Engineer: The target is a sigma-54-dependent Fis family transcriptional regulator from a Pseudomonadota bacterium.

Target sequence: MDTKRILIVDDEANMCSIMQDILADEGYEVMVAENGSEALQIVREITPDLIITDINMPCMGGLELLREVKSLHPDIQFIIMTGFGELETYLKAMHDGAFDYITKPLNIEMLKIMVAKVLGQNRYFASGIFQRN

Starting antibody Fv, heavy (HC) and light (LC) chains each numbered sequentially: VH: QVQLQESGAEVMKPGASVKISCKATGYTDLFRPVEWVKQRPGHGLEWIGEIRLKFGKAYYNEKFKGKATFTADTSSNTAYMQLSSLTSEDSAVYYCARMLLKREYWGQGTTLTVSS VL: DIELTQSPATLSVTPGDSVSLSCRASQSSQFGAHWYQQKSHESPRLLIKYTFMSMSGIPSRFSGSGSGTDFTLSINSVETEDFGMYFCQQEYNNTATFGGGTKLEIK

Analyst: None of these binders has been made or assayed, so every structure and binding effect is a prediction.

Engineer: What happens with HC F31W + R32L and LC F31M + N93F?

Analyst: The combination is predicted to be severely damaging. At the start, HC Phe31 packs against target Met31, Val32 and Ile42, HC Arg32 forms a salt bridge with target Asp21, and LC Phe31 covers target Asn14, Met15 and Ile18. The variant has no reliable pose, so its contacts are unknown and no single change can be blamed.

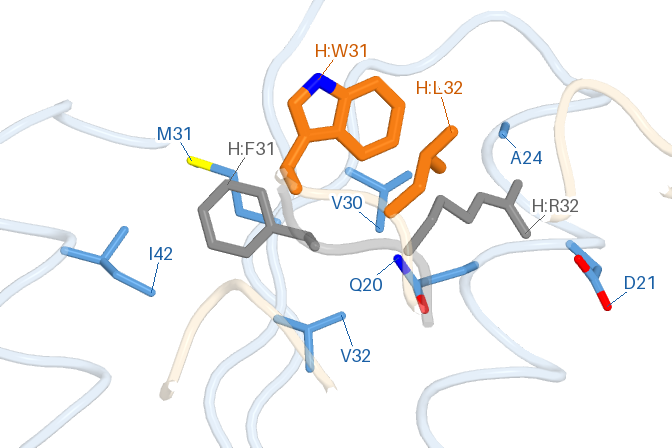
HC F31W + R32L laid onto the earlier pose near target Gln20, Asp21 and Met31, with old side chains gray, new ones orange and target residues blue. Only one of the repeated predictions is pictured each time, with dashes for its possible hydrogen bonds; the text goes by what most predictions agree on, which may be fewer bonds.

Engineer: And LC Y50T + T95V?

Analyst: That is inferior by the score. LC Tyr50 in CDR-L2 hydrogen-bonds to target Asp21 and the Ile18 backbone, while the shorter threonine only packs on Ile18. LC position 95 grazes target Asn14 either way, but neighboring LC Asn94 loses its backbone hydrogen bond to Asn14. Either change could be responsible.

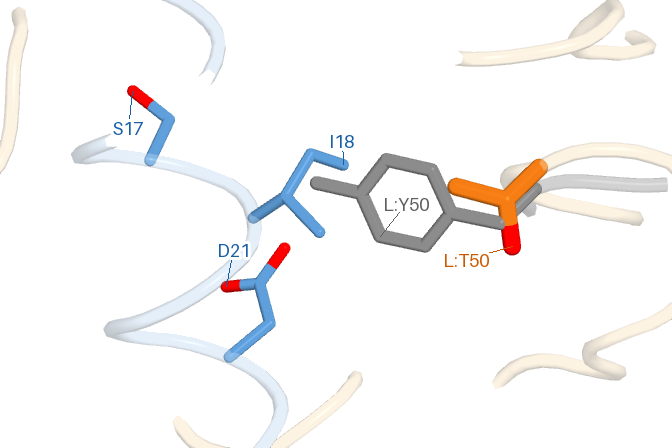
LC Y50T beside target Ser17, Ile18 and Asp21.

Engineer: What about HC K102R and LC F31Y?

Analyst: The pair is predicted to be advantageous and becomes the baseline. HC Arg102 in CDR-H3 keeps the lysine's salt bridge to target Asp25. LC Tyr31 in CDR-L1 keeps the ring packing and adds a hydrogen bond to the target's Met15 backbone. That bond may help, though the changes are not separated.

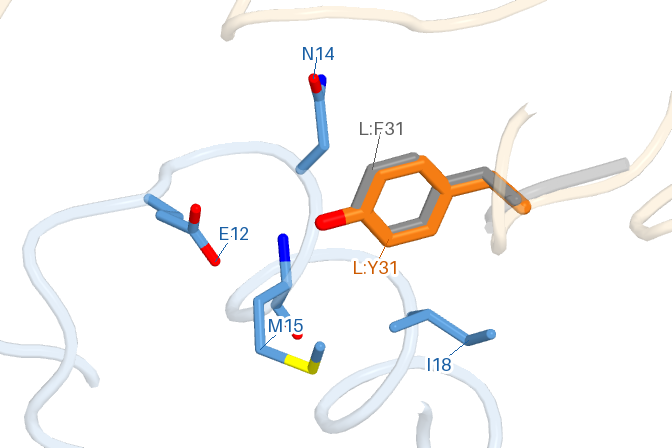
LC F31Y beside target Asn14, Met15 and Ile18.

Engineer: How does HC R52L with LC N93F fare?

Analyst: It is far inferior by the score. HC Arg52 in CDR-H2 hydrogen-bonds to target Ser17, Gln20 and the Ala13 backbone, and pairs with Glu34. Leucine retains only the packing on target Val32. LC Phe93 gains backbone hydrogen bonds to target Asn14, so the lost arginine network seems the likelier cause.

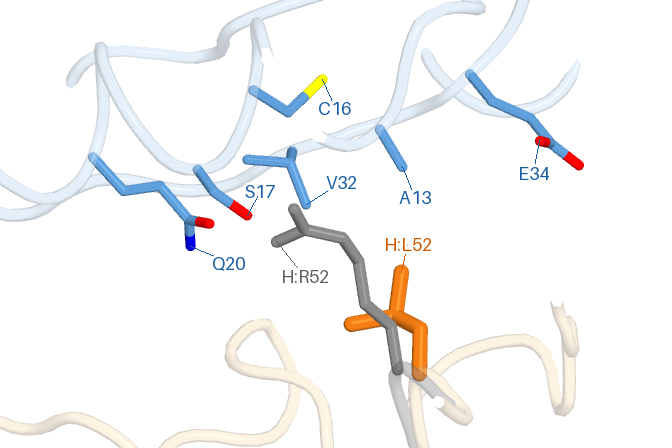
HC R52L among target Ala13, Ser17, Gln20, Val32 and Glu34.

Engineer: Take HC F31W + P33L + F55E with LC Y50L.

Analyst: This is predicted to be very damaging, with no dependable pose to inspect. In the baseline, HC Pro33 only brushes the target, while HC Phe55 lies against target Glu38, Gln41 and Ile42. A glutamate there might be repelled by Glu38, but the other changes are suspects too.

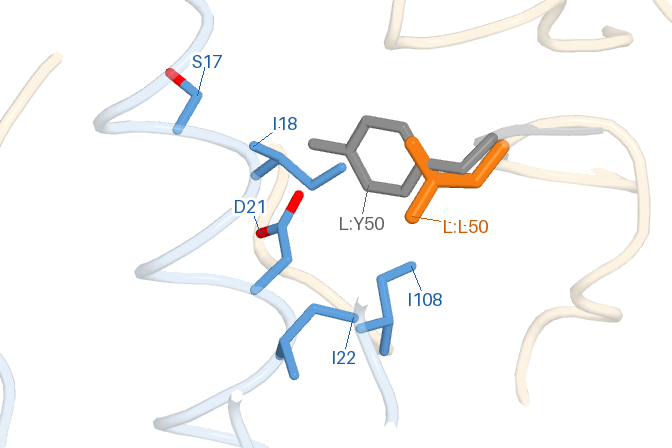
LC Y50L laid onto the earlier pose near target Ile18 and Asp21.

Engineer: What does HC Y59M do alone?

Analyst: By the score, it is inferior. HC Tyr59 in CDR-H2 packs on target Ala13 and Glu34 and hydrogen-bonds to Glu34; methionine keeps only Ala13. HC Arg52 also loses its Glu34 salt bridge, and LC Asn94 loosens from target Glu12 and Asn14. The rigid ring and its hydroxyl probably help organize this patch.

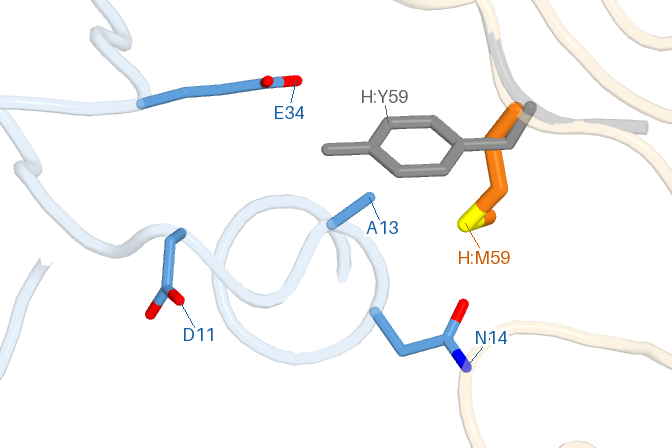
HC Y59M beside target Ala13 and Glu34.

Engineer: And HC F31W + R102K with LC Y31F + Y92F?

Analyst: That set is predicted to be strongly damaging. It undoes the earlier gain: LC Phe31 cannot hydrogen-bond to target Met15, and HC Lys102 now touches target Asp25 without a salt bridge. HC Trp31 keeps the phenylalanine's contacts, and LC position 92 remains marginal. The contacts hardly explain so large a drop.

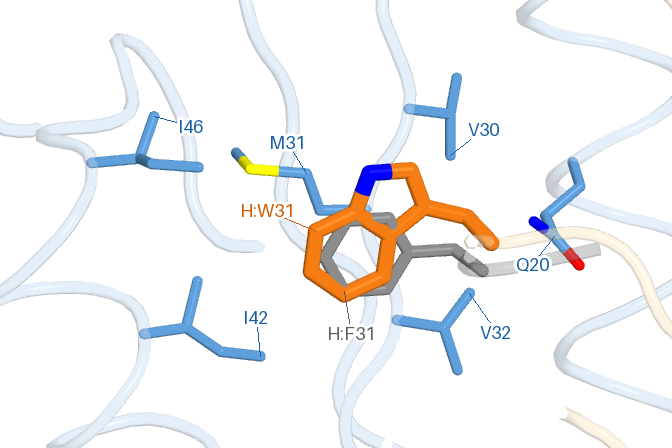
HC F31W beside target Gln20, Met31, Val32 and Ile42.

Engineer: What about LC Y31W by itself?

Analyst: It is inferior to the baseline by the score. Tryptophan still covers target Asn14, Met15 and Ile18, but the Met15 hydrogen bond disappears, as does the backbone bond from LC Asn94 to Asn14. The larger ring may disturb how the neighboring loop sits.

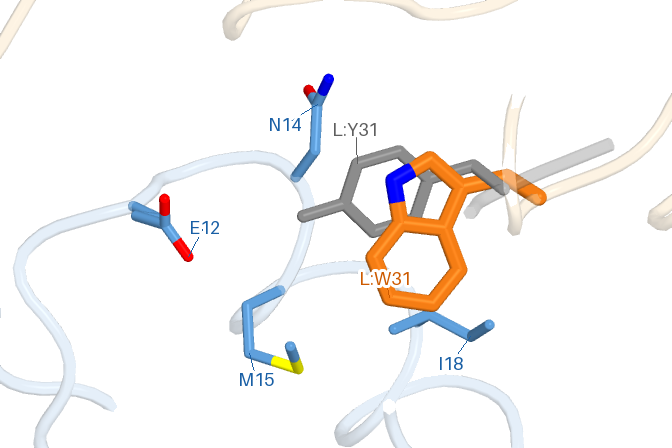
LC Y31W beside target Asn14, Met15 and Ile18.

Engineer: How does HC L101R come out?

Analyst: Superior by the score, and it is carried forward. HC Leu101 in CDR-H3 packs on target Ala24, whereas arginine has no persistent target contact, so contacts do not explain the gain. Positive charge near this acidic surface could help at a distance, but that is conjecture.

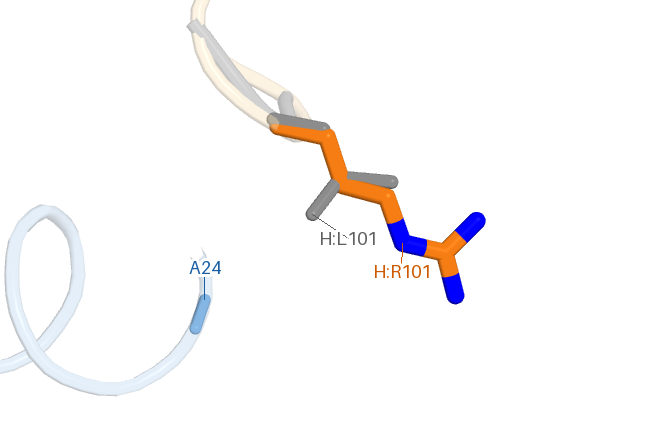
HC L101R near target Ala24.

Engineer: Consider HC R32K with LC Y31R + N94L + T95L.

Analyst: Together they are predicted to be highly damaging. HC Lys32 loses the arginine's bonds to target Gln20 and Asp21. LC Arg31 leaves target Asn14 and Met15 to bond with Ser17 and Asp21, bringing LC Glu91 close to that like-charged aspartate. LC Leu94 loses its hydrogen bonds, LC Leu95 drifts clear, and HC Arg52 releases target Ala13 and Ser17. The new salt bridge apparently cannot offset this rearrangement.

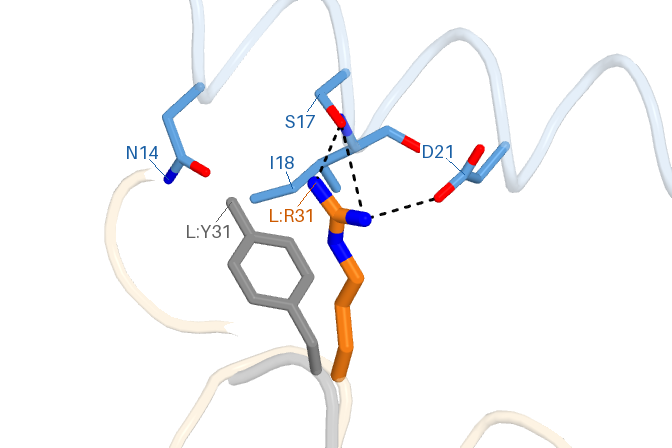
LC Y31R near target Ser17, Ile18 and Asp21, with the old binder laid onto the new pose.

Engineer: What of HC K57R and LC Y31F?

Analyst: They are predicted to be tolerated, and the baseline stays. HC Arg57 in CDR-H2 keeps the salt bridge to target Glu38 and adds one to Glu34, while LC Phe31 gives up the Met15 hydrogen bond. The effects may cancel, or both may be small.

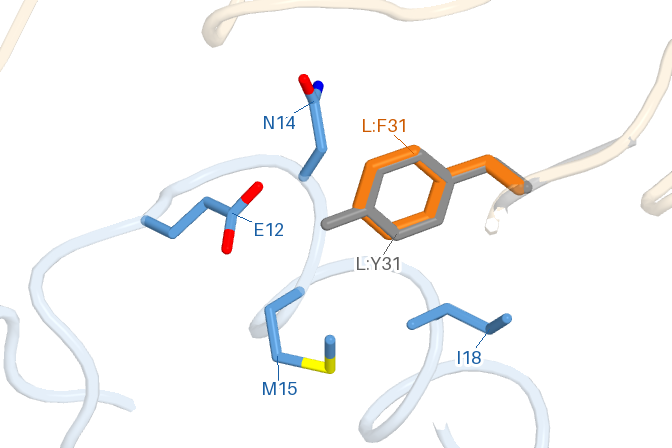
LC Y31F beside target Asn14, Met15 and Ile18.

Engineer: And HC R32H with LC Q30M + Y31W + N94K?

Analyst: By the score, that is greatly inferior. HC His32 reaches target Gln20 but loses the Asp21 salt bridge. LC Met30 drops the glutamine's contact with target Pro105, LC Trp31 again lacks the Met15 bond, and LC Lys94 loses its hold on target Ala13 and Asn14. Only the tryptophan has been isolated, and its smaller penalty suggests the others add harm.

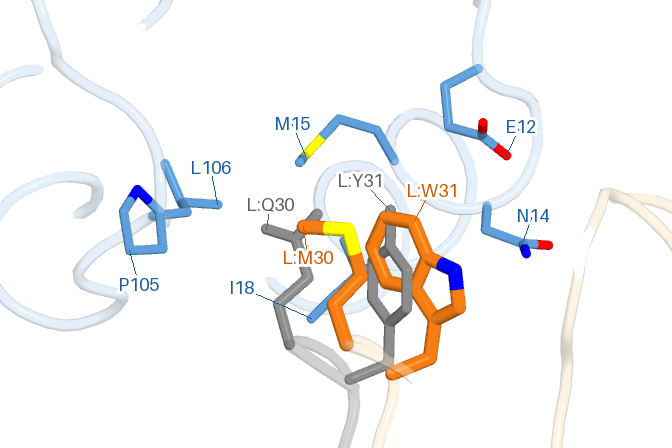
LC Q30M + Y31W near target Asn14, Met15, Ile18 and Pro105.

Engineer: What happens with HC K57N + R102V and LC E91L + N93G?

Analyst: This is predicted to be advantageous and becomes the baseline. HC Asn57 replaces the salt bridge to target Glu38 with a hydrogen bond. HC Val102 simply packs on target Asp25, whose charge now pairs with framework LC Lys49, drawn away from Asp21. In CDR-L3, LC Leu91 still packs on target Asn14, and LC Gly93 hydrogen-bonds to it through the backbone. LC Tyr31 gains a bond to target Glu12, though HC Arg32 loses its bond to Gln20. Removing an acid near an acidic target and giving the loop more freedom may both help, but neither is isolated.

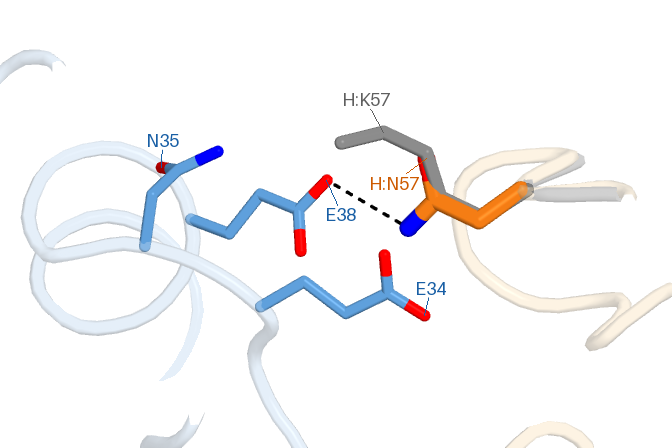
HC K57N beside target Glu34 and Glu38.

Engineer: How about LC Y50E?

Analyst: It is predicted to be tolerated, leaving the baseline in place. Glutamate keeps the packing on target Ile18 but loses the tyrosine's hydrogen bonds and sits near negatively charged Asp21. The contacts do not explain why this costs nothing evident, but those bonds seem dispensable here.

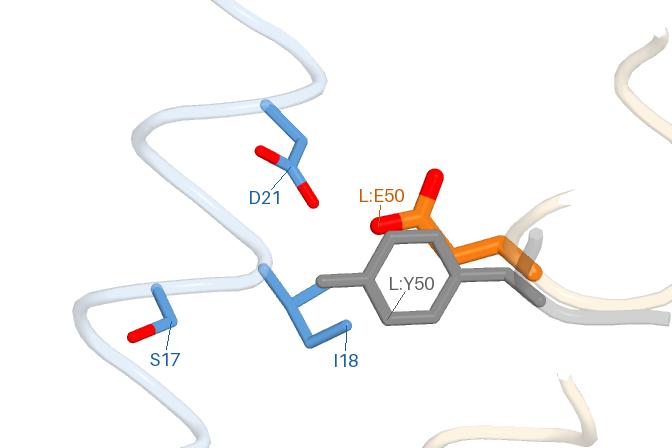
LC Y50E beside target Ile18 and Asp21.

Engineer: And LC T95S?

Analyst: It is level with the baseline by the score and is not kept. LC position 95 now hydrogen-bonds to target Asn14 through its backbone, which serine does too, so threonine's methyl group probably matters little.

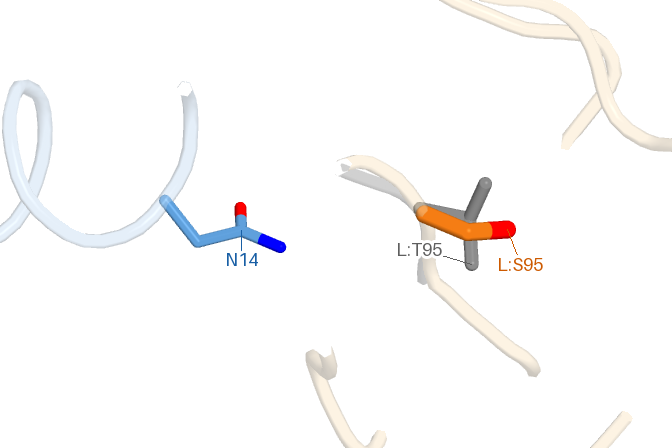
LC T95S beside target Asn14.

Engineer: Which design is best overall?

Analyst: The one with HC K57N + L101R + K102V and LC F31Y + E91L + N93G. It is far superior to the start by the score, and its interface is confidently predicted.

Its sequence: VH: QVQLQESGAEVMKPGASVKISCKATGYTDLFRPVEWVKQRPGHGLEWIGEIRLKFGNAYYNEKFKGKATFTADTSSNTAYMQLSSLTSEDSAVYYCARMLRVREYWGQGTTLTVSS VL: DIELTQSPATLSVTPGDSVSLSCRASQSSQYGAHWYQQKSHESPRLLIKYTFMSMSGIPSRFSGSGSGTDFTLSINSVETEDFGMYFCQQLYGNTATFGGGTKLEIK

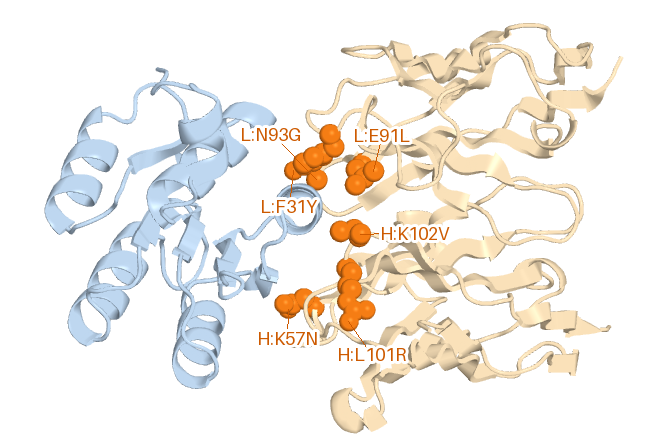
The final complex, with the target pale blue, the binder pale orange and side chains that differ from the start as orange spheres.

Engineer: So what does this target want from a binder?

Analyst: The predictions favor aromatic rings on its nonpolar patches, with hydrogen-bond donors for the polar residues around them. HC Phe31 and Phe55 cover the area around target Ile42. HC Tyr59 bonds to target Glu34, and LC Tyr31 covers target Met15 and Ile18, where phenylalanine may also serve. Arginine suits HC 52, reaching target Ala13, Ser17 and Gln20, and HC 32, pairing with target Asp21. CDR-L3 meets target Ala13 and Asn14 through LC Asn94 and backbone bonds.

They also favor arginine at HC 101, although salt bridges at HC 57 and 102 are optional, and LC 50 accepts glutamate. They argue against methionine at HC 59 and tryptophan at LC 31. Tryptophan at HC 31 and replacements for HC Arg32, HC Arg52 or LC Asn94 also look best avoided, though that evidence comes only from combined changes.